Recognition of a ketosteroid isomerase-like protein by a minibinder

A glutamate projected from a helix of the target, a ketosteroid isomerase-like protein from Streptosporangiales, placing a negative charge beside a patch of valine and leucine. A minibinder of 76 residues met this surface with its strands. All structures were computed, and every effect described here came from a prediction about the interface, not from a measurement.

Target sequence: MHPVITAFYRALQEADVEALVRLLHPEFEGRVAPGMPYGVGGVHRGPEDMLVNVWGVIARHYRTAPYAESCVAGPDGTFVVTGRYRGTAVATGRPYEAEFAHVLRLRDDRIVALHQYTDTAKWHEALAA

Starting binder sequence: MMYIFFYKKGKLYPSDFEDTDKLFSIKIILRDEKGNKEFVDVNKLVKTEESIEKVAKEYSEKNPDKKILVYLKEVE

The glutamate, Glu48, formed salt bridges with binder Arg31 and Lys37, while binder Phe6 and Leu69 lay against both it and target Val52. Binder Ile4 covered target Val17, Leu51 and Val52, and binder Asp16 paired with target Arg60. Each variant was made from, and compared with, the best design up to that point, called the parent sequence.

The variant combining Met2 to Gln with Tyr71 to Asp gained predicted affinity. On the binder's first strand, Met2 had rested against target Ala59, whereas Gln2 hydrogen-bonded to the backbone of target Ala15. On the sixth strand, Asp71 kept the tyrosine's contact with target Val17 but gave up its bond to the Ala15 backbone, which binder Lys73 now also engaged. Neither change could be credited separately, and both were carried forward.

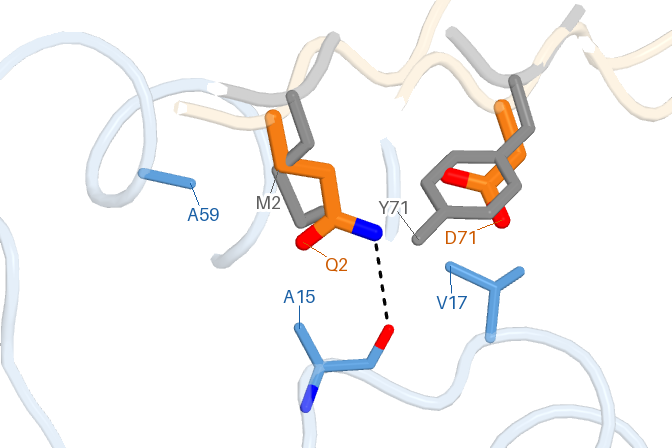
Met2 to Gln and Tyr71 to Asp near target Ala15, Val17 and Ala59, with old side chains gray, new ones orange and target residues blue. Throughout, dashed lines are the polar contacts of just the one model drawn; the discussion ignores those that don't recur across predictions.

Taken on its own, Phe39 to Trp appeared to disfavor predicted binding strongly. The phenylalanine, on the fourth strand, had lain across target Glu18, Val21 and Arg22. Tryptophan kept the first two and exchanged Arg22 for Val17. That exchange hardly explained so large a loss, though the bulkier ring may have fitted poorly.

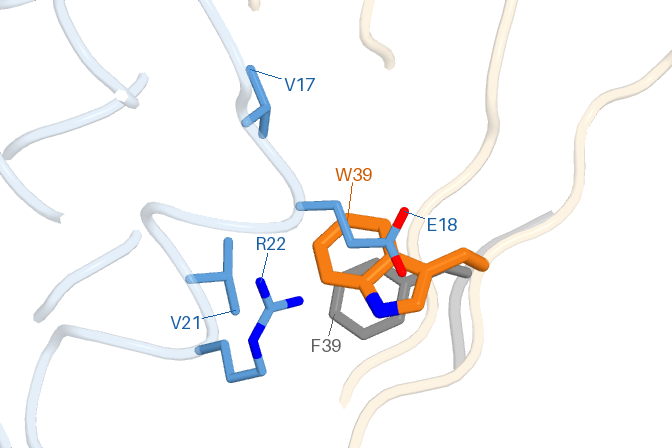
Phe39 to Trp beside target Val17, Glu18, Val21 and Arg22.

With Phe5 to Asp and Arg31 to His, modelled binding fell far short of the parent sequence. The binder could not be placed reliably, so its new contacts were unknown. Phe5 had only grazed the target, whereas Arg31, on the third strand, had paired with target Glu48. A shorter, mostly neutral histidine would probably replace that bridge poorly, but the aspartate might also have disturbed the binder's sheet.

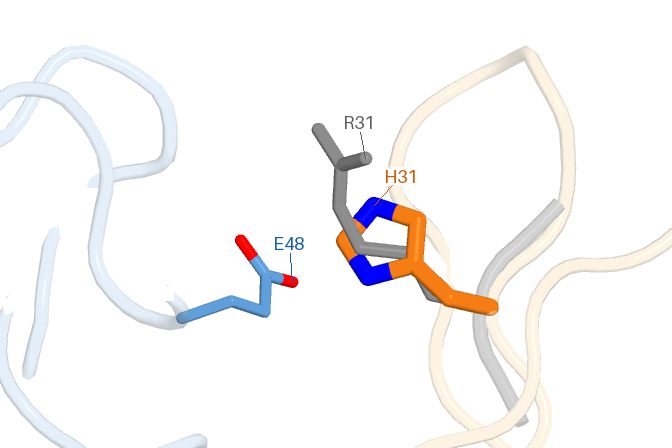
Arg31 to His near target Glu48, with the variant laid onto the pose of the parent sequence.

The variant carrying Phe6 to Ser and Leu69 to Gln showed a large loss of predicted affinity. Ser6 hydrogen-bonded to target Glu48 in place of the ring's packing against Glu48 and Val52. Gln69 still touched the glutamate, but binder Arg31 lost its salt bridge there. The new bond apparently could not make up for the lost nonpolar surface and charge pairing.

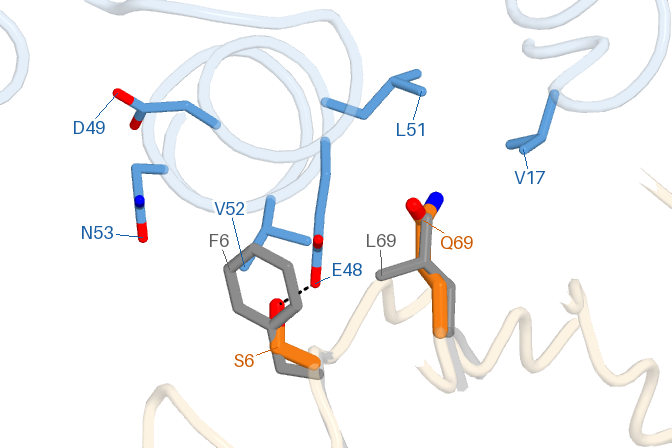
Phe6 to Ser and Leu69 to Gln among target residues including Glu48, Leu51 and Val52.

Taken together, Gln2 to Glu and Phe39 to Ile appeared to weaken predicted binding greatly. Glu2 lost the hydrogen bond to target Ala15, and the branched Ile39 reached target Glu18 but no longer Val21 or Arg22. Binder Ile4 also came away from target Val17, while binder Leu69 picked up target Val52.

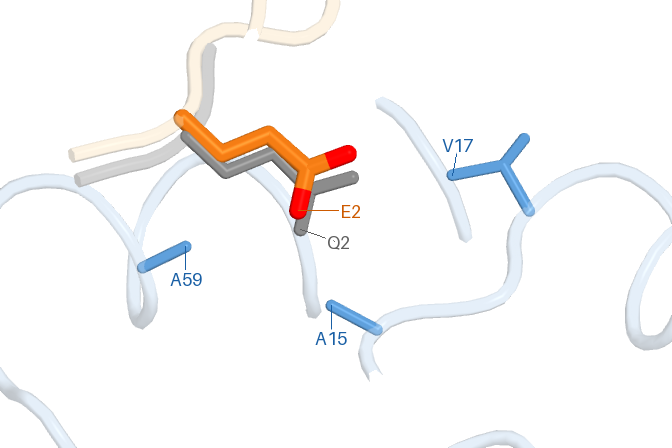
Gln2 to Glu, from the paired changes, near target Ala15, Val17 and Ala59.

The variant with Gln2 to Glu alone underperformed the parent sequence in computed binding. The contacts of binder positions 2, 4 and 69 shifted just as before. Glutamate lacks the amide that lets glutamine donate a hydrogen bond to a backbone carbonyl, and its charge may have been unwelcome here. The milder loss implied that Phe39 to Ile had added to the previous one.

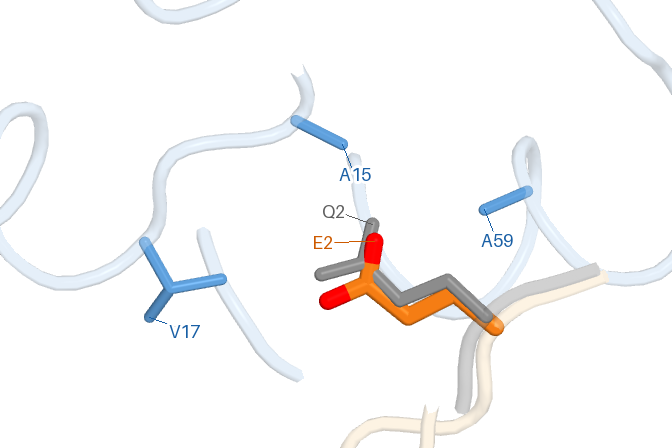
Gln2 to Glu as a single change, near target Ala15, Val17 and Ala59.

The Asp16 to Tyr variant suffered a large drop in predicted affinity. From a binder loop, the aspartate had formed a salt bridge with target Arg60, which the neutral tyrosine scarcely reached. Binder Ser15 gained a hydrogen bond to the arginine, seemingly a poor substitute for an opposite charge.

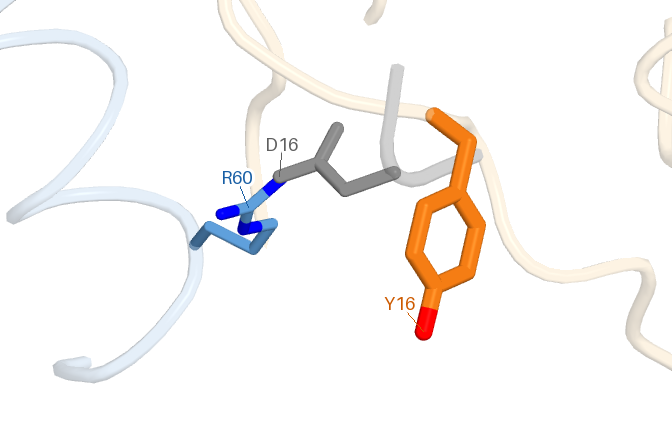
Asp16 to Tyr on the binder, beside target Arg60.

In combination, Ile4 to Gly and Lys37 to Trp were predicted to disfavor binding heavily. Gly4 made a backbone hydrogen bond to target Arg60 but had no side chain to cover target Val17, Leu51, Val52 and Gly56. Trp37 kept the lysine's contact with target Val21 and added Pro47 and Glu48. Uncovering the nonpolar patch was a plausible cause, although neither change was tested alone.

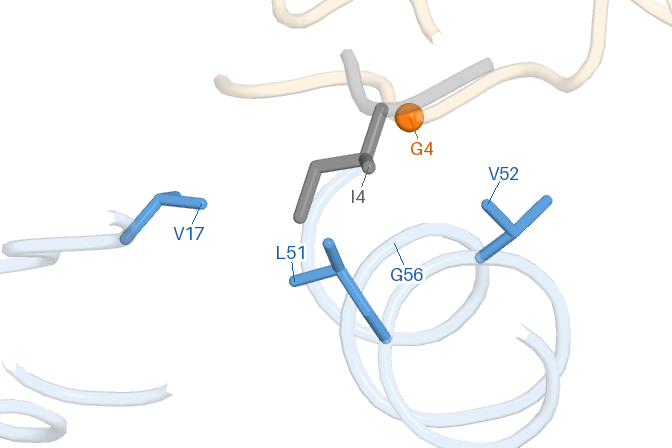
Ile4 to Gly over target Val17, Leu51, Val52 and Gly56.

The Phe39 to Tyr variant's modelled binding was weaker than that of the parent sequence. Tyrosine retained target Glu18 but lost Val21 and Arg22. The added hydroxyl seemed enough to shift the ring off the valine.

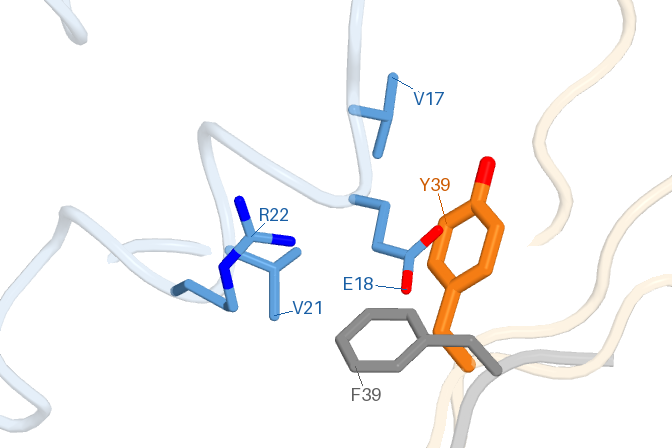
Phe39 to Tyr beside target Val17, Glu18, Val21 and Arg22.

The Leu69 to Lys variant lost a great deal of predicted affinity. The leucine, on the sixth strand, had rested against target Glu48, and with lysine no dependable arrangement of the complex emerged. Despite the nearby acid, the position probably called for nonpolar packing more than for a positive charge.

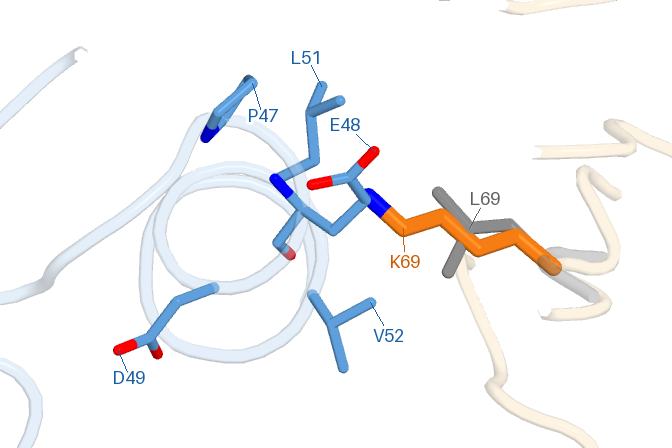
Leu69 to Lys laid onto the pose of the parent sequence, near target Pro47, Glu48, Asp49, Leu51 and Val52.

Taken on its own, Lys37 to Tyr appeared to favor predicted binding. In the parent sequence, this fourth-strand lysine touched target Val21 but no longer bridged to Glu48. Tyrosine lay against both and hydrogen-bonded to the glutamate. A ring tipped with a hydroxyl plausibly suited this boundary between nonpolar and charged surface. Binder Gln2 meanwhile traded its bond to target Ala15 for a backbone pairing with target Arg60. Tyr37 joined the parent sequence.

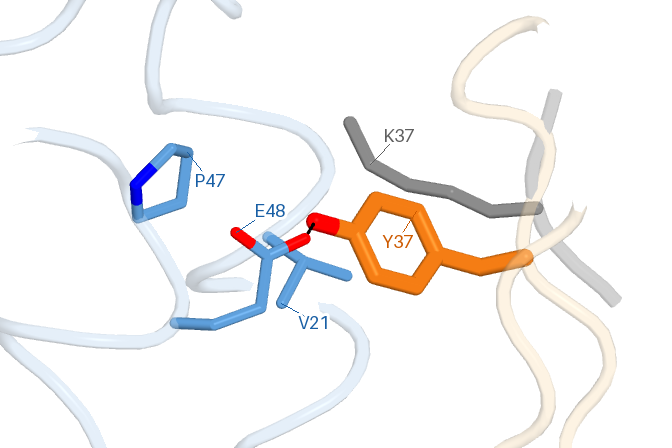
Lys37 to Tyr beside target Val21, Pro47 and Glu48.

The variant with Tyr13 to Met and Tyr37 to Phe trailed far behind the parent sequence in computed binding. Position 13, on the second strand, only skimmed target Val52 with either side chain. Phe37 touched target Val21 and Pro47 but lost both the packing and the hydrogen bond with Glu48. This suggested a role for the hydroxyl, without excluding an effect of Met13 on the fold.

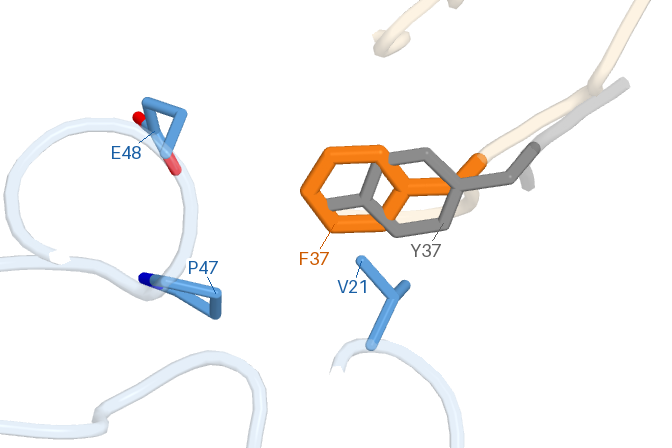
Tyr37 to Phe beside target Val21, Pro47 and Glu48.

The variant pairing Ile4 to Leu with Glu74 to Thr lost predicted affinity. Leucine met the same target residues as isoleucine, but Thr74, on the sixth strand, gave up a salt bridge with target Arg63, and binder Asp71 left target Val17. The missing bridge was the more visible cost, though leucine's different branching may have contributed.

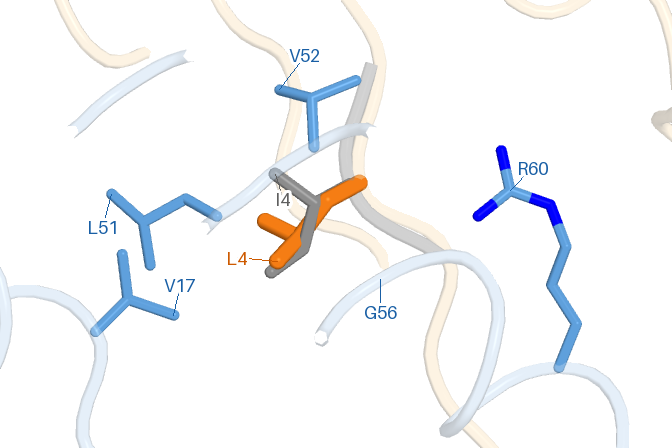
Ile4 to Leu among target Val17, Leu51, Val52, Gly56 and Arg60.

Together, Phe5 to Ala and Lys73 to Val appeared to disfavor modelled binding sharply. Lys73, on the sixth strand, had lain against target Ala15 and bonded to its backbone, whereas the short, nonpolar valine made no lasting contact. Position 5 remained marginal to the interface, so any cost of removing its ring was probably indirect.

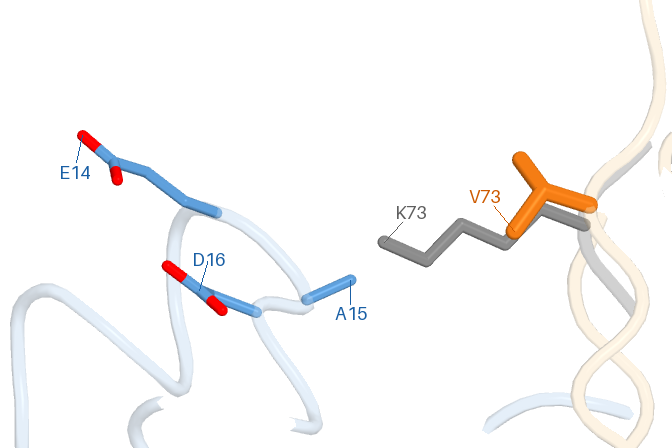
Lys73 to Val near the target's Glu14, Ala15 and Asp16.

With Asp16 to Glu and Phe39 to Ala, expected binding was much poorer than for the parent sequence. Binder Glu16 kept the negative charge yet lost the salt bridge to target Arg60, suggesting that side-chain length mattered too. Ala39 still touched target Glu18 but fell short of Val21. A new bridge from binder Lys27 to target Glu18 did not compensate.

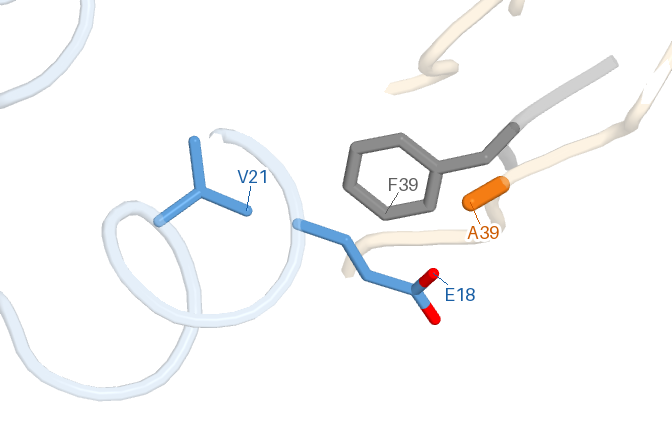
Phe39 to Ala beside target Glu18 and Val21.

The variant with Gln2 to Phe and Tyr3 to Ser left predicted affinity about level. Gln2 had paired backbone to backbone with target Ala59 and Arg60, whereas Phe2 settled among target Leu12, Ala15, Val17, Leu20, Leu51 and Trp55. Ser3 lost the tyrosine's contact with target Arg60. New hydrophobic packing may have offset these losses, and neither change was retained.

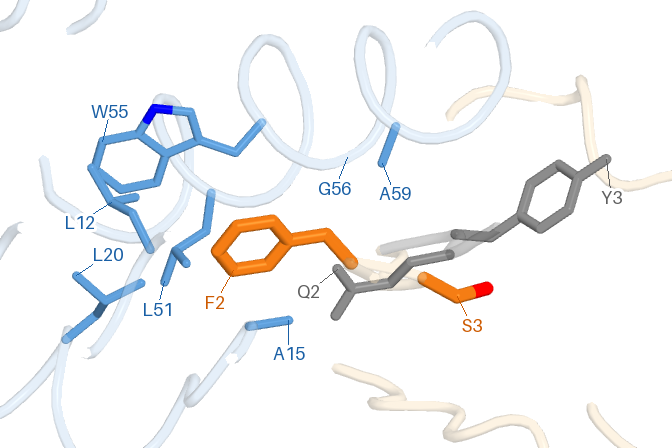
Gln2 to Phe and Tyr3 to Ser among target residues including Leu12, Ala15, Leu20, Leu51 and Trp55.

By itself, Asp71 to Leu appeared to be neutral for predicted binding. Leucine lay against target Val17, as aspartate and the original tyrosine had, so this contact seemed to tolerate quite different chemistry. The parent sequence kept Asp71.

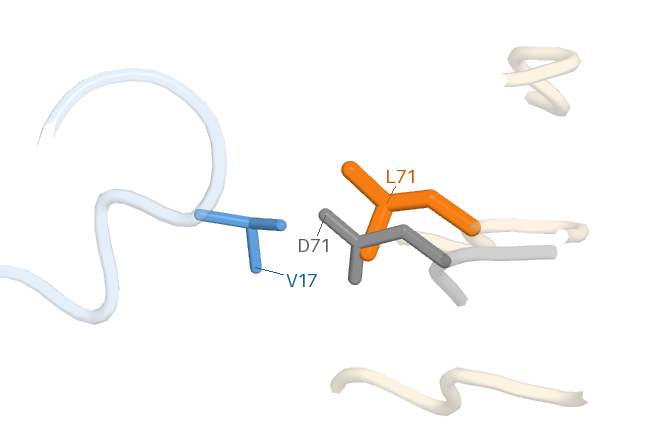
Asp71 to Leu beside target Val17.

The Leu69 to Glu variant's computed binding greatly underperformed that of the parent sequence. Leucine had been in contact with target Glu48 and Val52, and glutamate hardly met either. Binder Tyr37 also lost its packing against target Glu48. Like charges may have repelled, but since lysine had also fared poorly, loss of nonpolar surface was the more general inference.

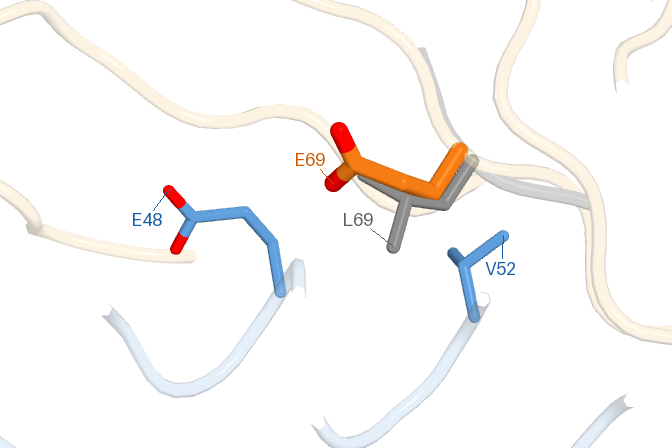
Leu69 to Glu beside target Glu48 and Val52.

The variant combining Phe5 to Leu with Phe39 to Ser showed a steep loss of predicted affinity. Position 5 again only brushed the target. Ser39 hydrogen-bonded to target Glu18 but lost Val21, as isoleucine, tyrosine and alanine had. A polar bond apparently did not replace the ring, although the share due to Leu5 was unknown.

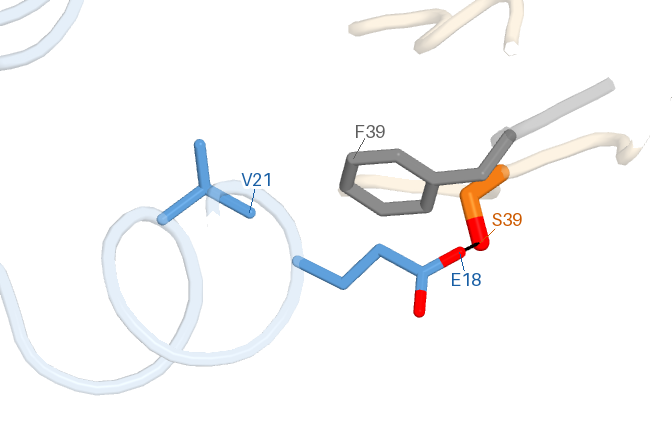
Phe39 to Ser beside target Glu18 and Val21.

The best design overall carried Met2 to Gln, Lys37 to Tyr and Tyr71 to Asp. Its predicted binding was far better than that of the starting binder, and its interface was modelled with confidence.

Final binder sequence: MQYIFFYKKGKLYPSDFEDTDKLFSIKIILRDEKGNYEFVDVNKLVKTEESIEKVAKEYSEKNPDKKILVDLKEVE

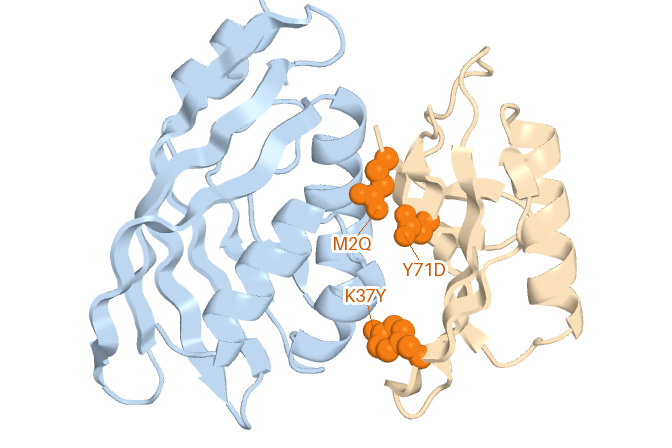
The whole final complex, with the target pale blue, the binder pale orange and the changed side chains Gln2, Tyr37 and Asp71 as orange spheres.

The predictions favored a binder with a nonpolar center: Ile4 over target Val17, Leu51 and Val52, and Phe6 and Leu69 against target Glu48 and Val52. They favored meeting that glutamate's charge with binder Arg31 and a hydrogen-bonding tyrosine at position 37, and covering target Val21 with a plain phenyl ring at position 39. Around this center they preferred binder Asp16 opposite target Arg60 and, on the weaker evidence of paired changes, binder Glu74 opposite target Arg63 and binder Lys73 at the backbone of target Ala15. Binder position 71 accepted aspartate or leucine, and position 2 accepted glutamine or, alongside Ser3, phenylalanine. The predictions argued against either charge at binder position 69, glutamate at position 2, a larger, smaller or more polar residue at position 39, and trading central packing for small polar side chains.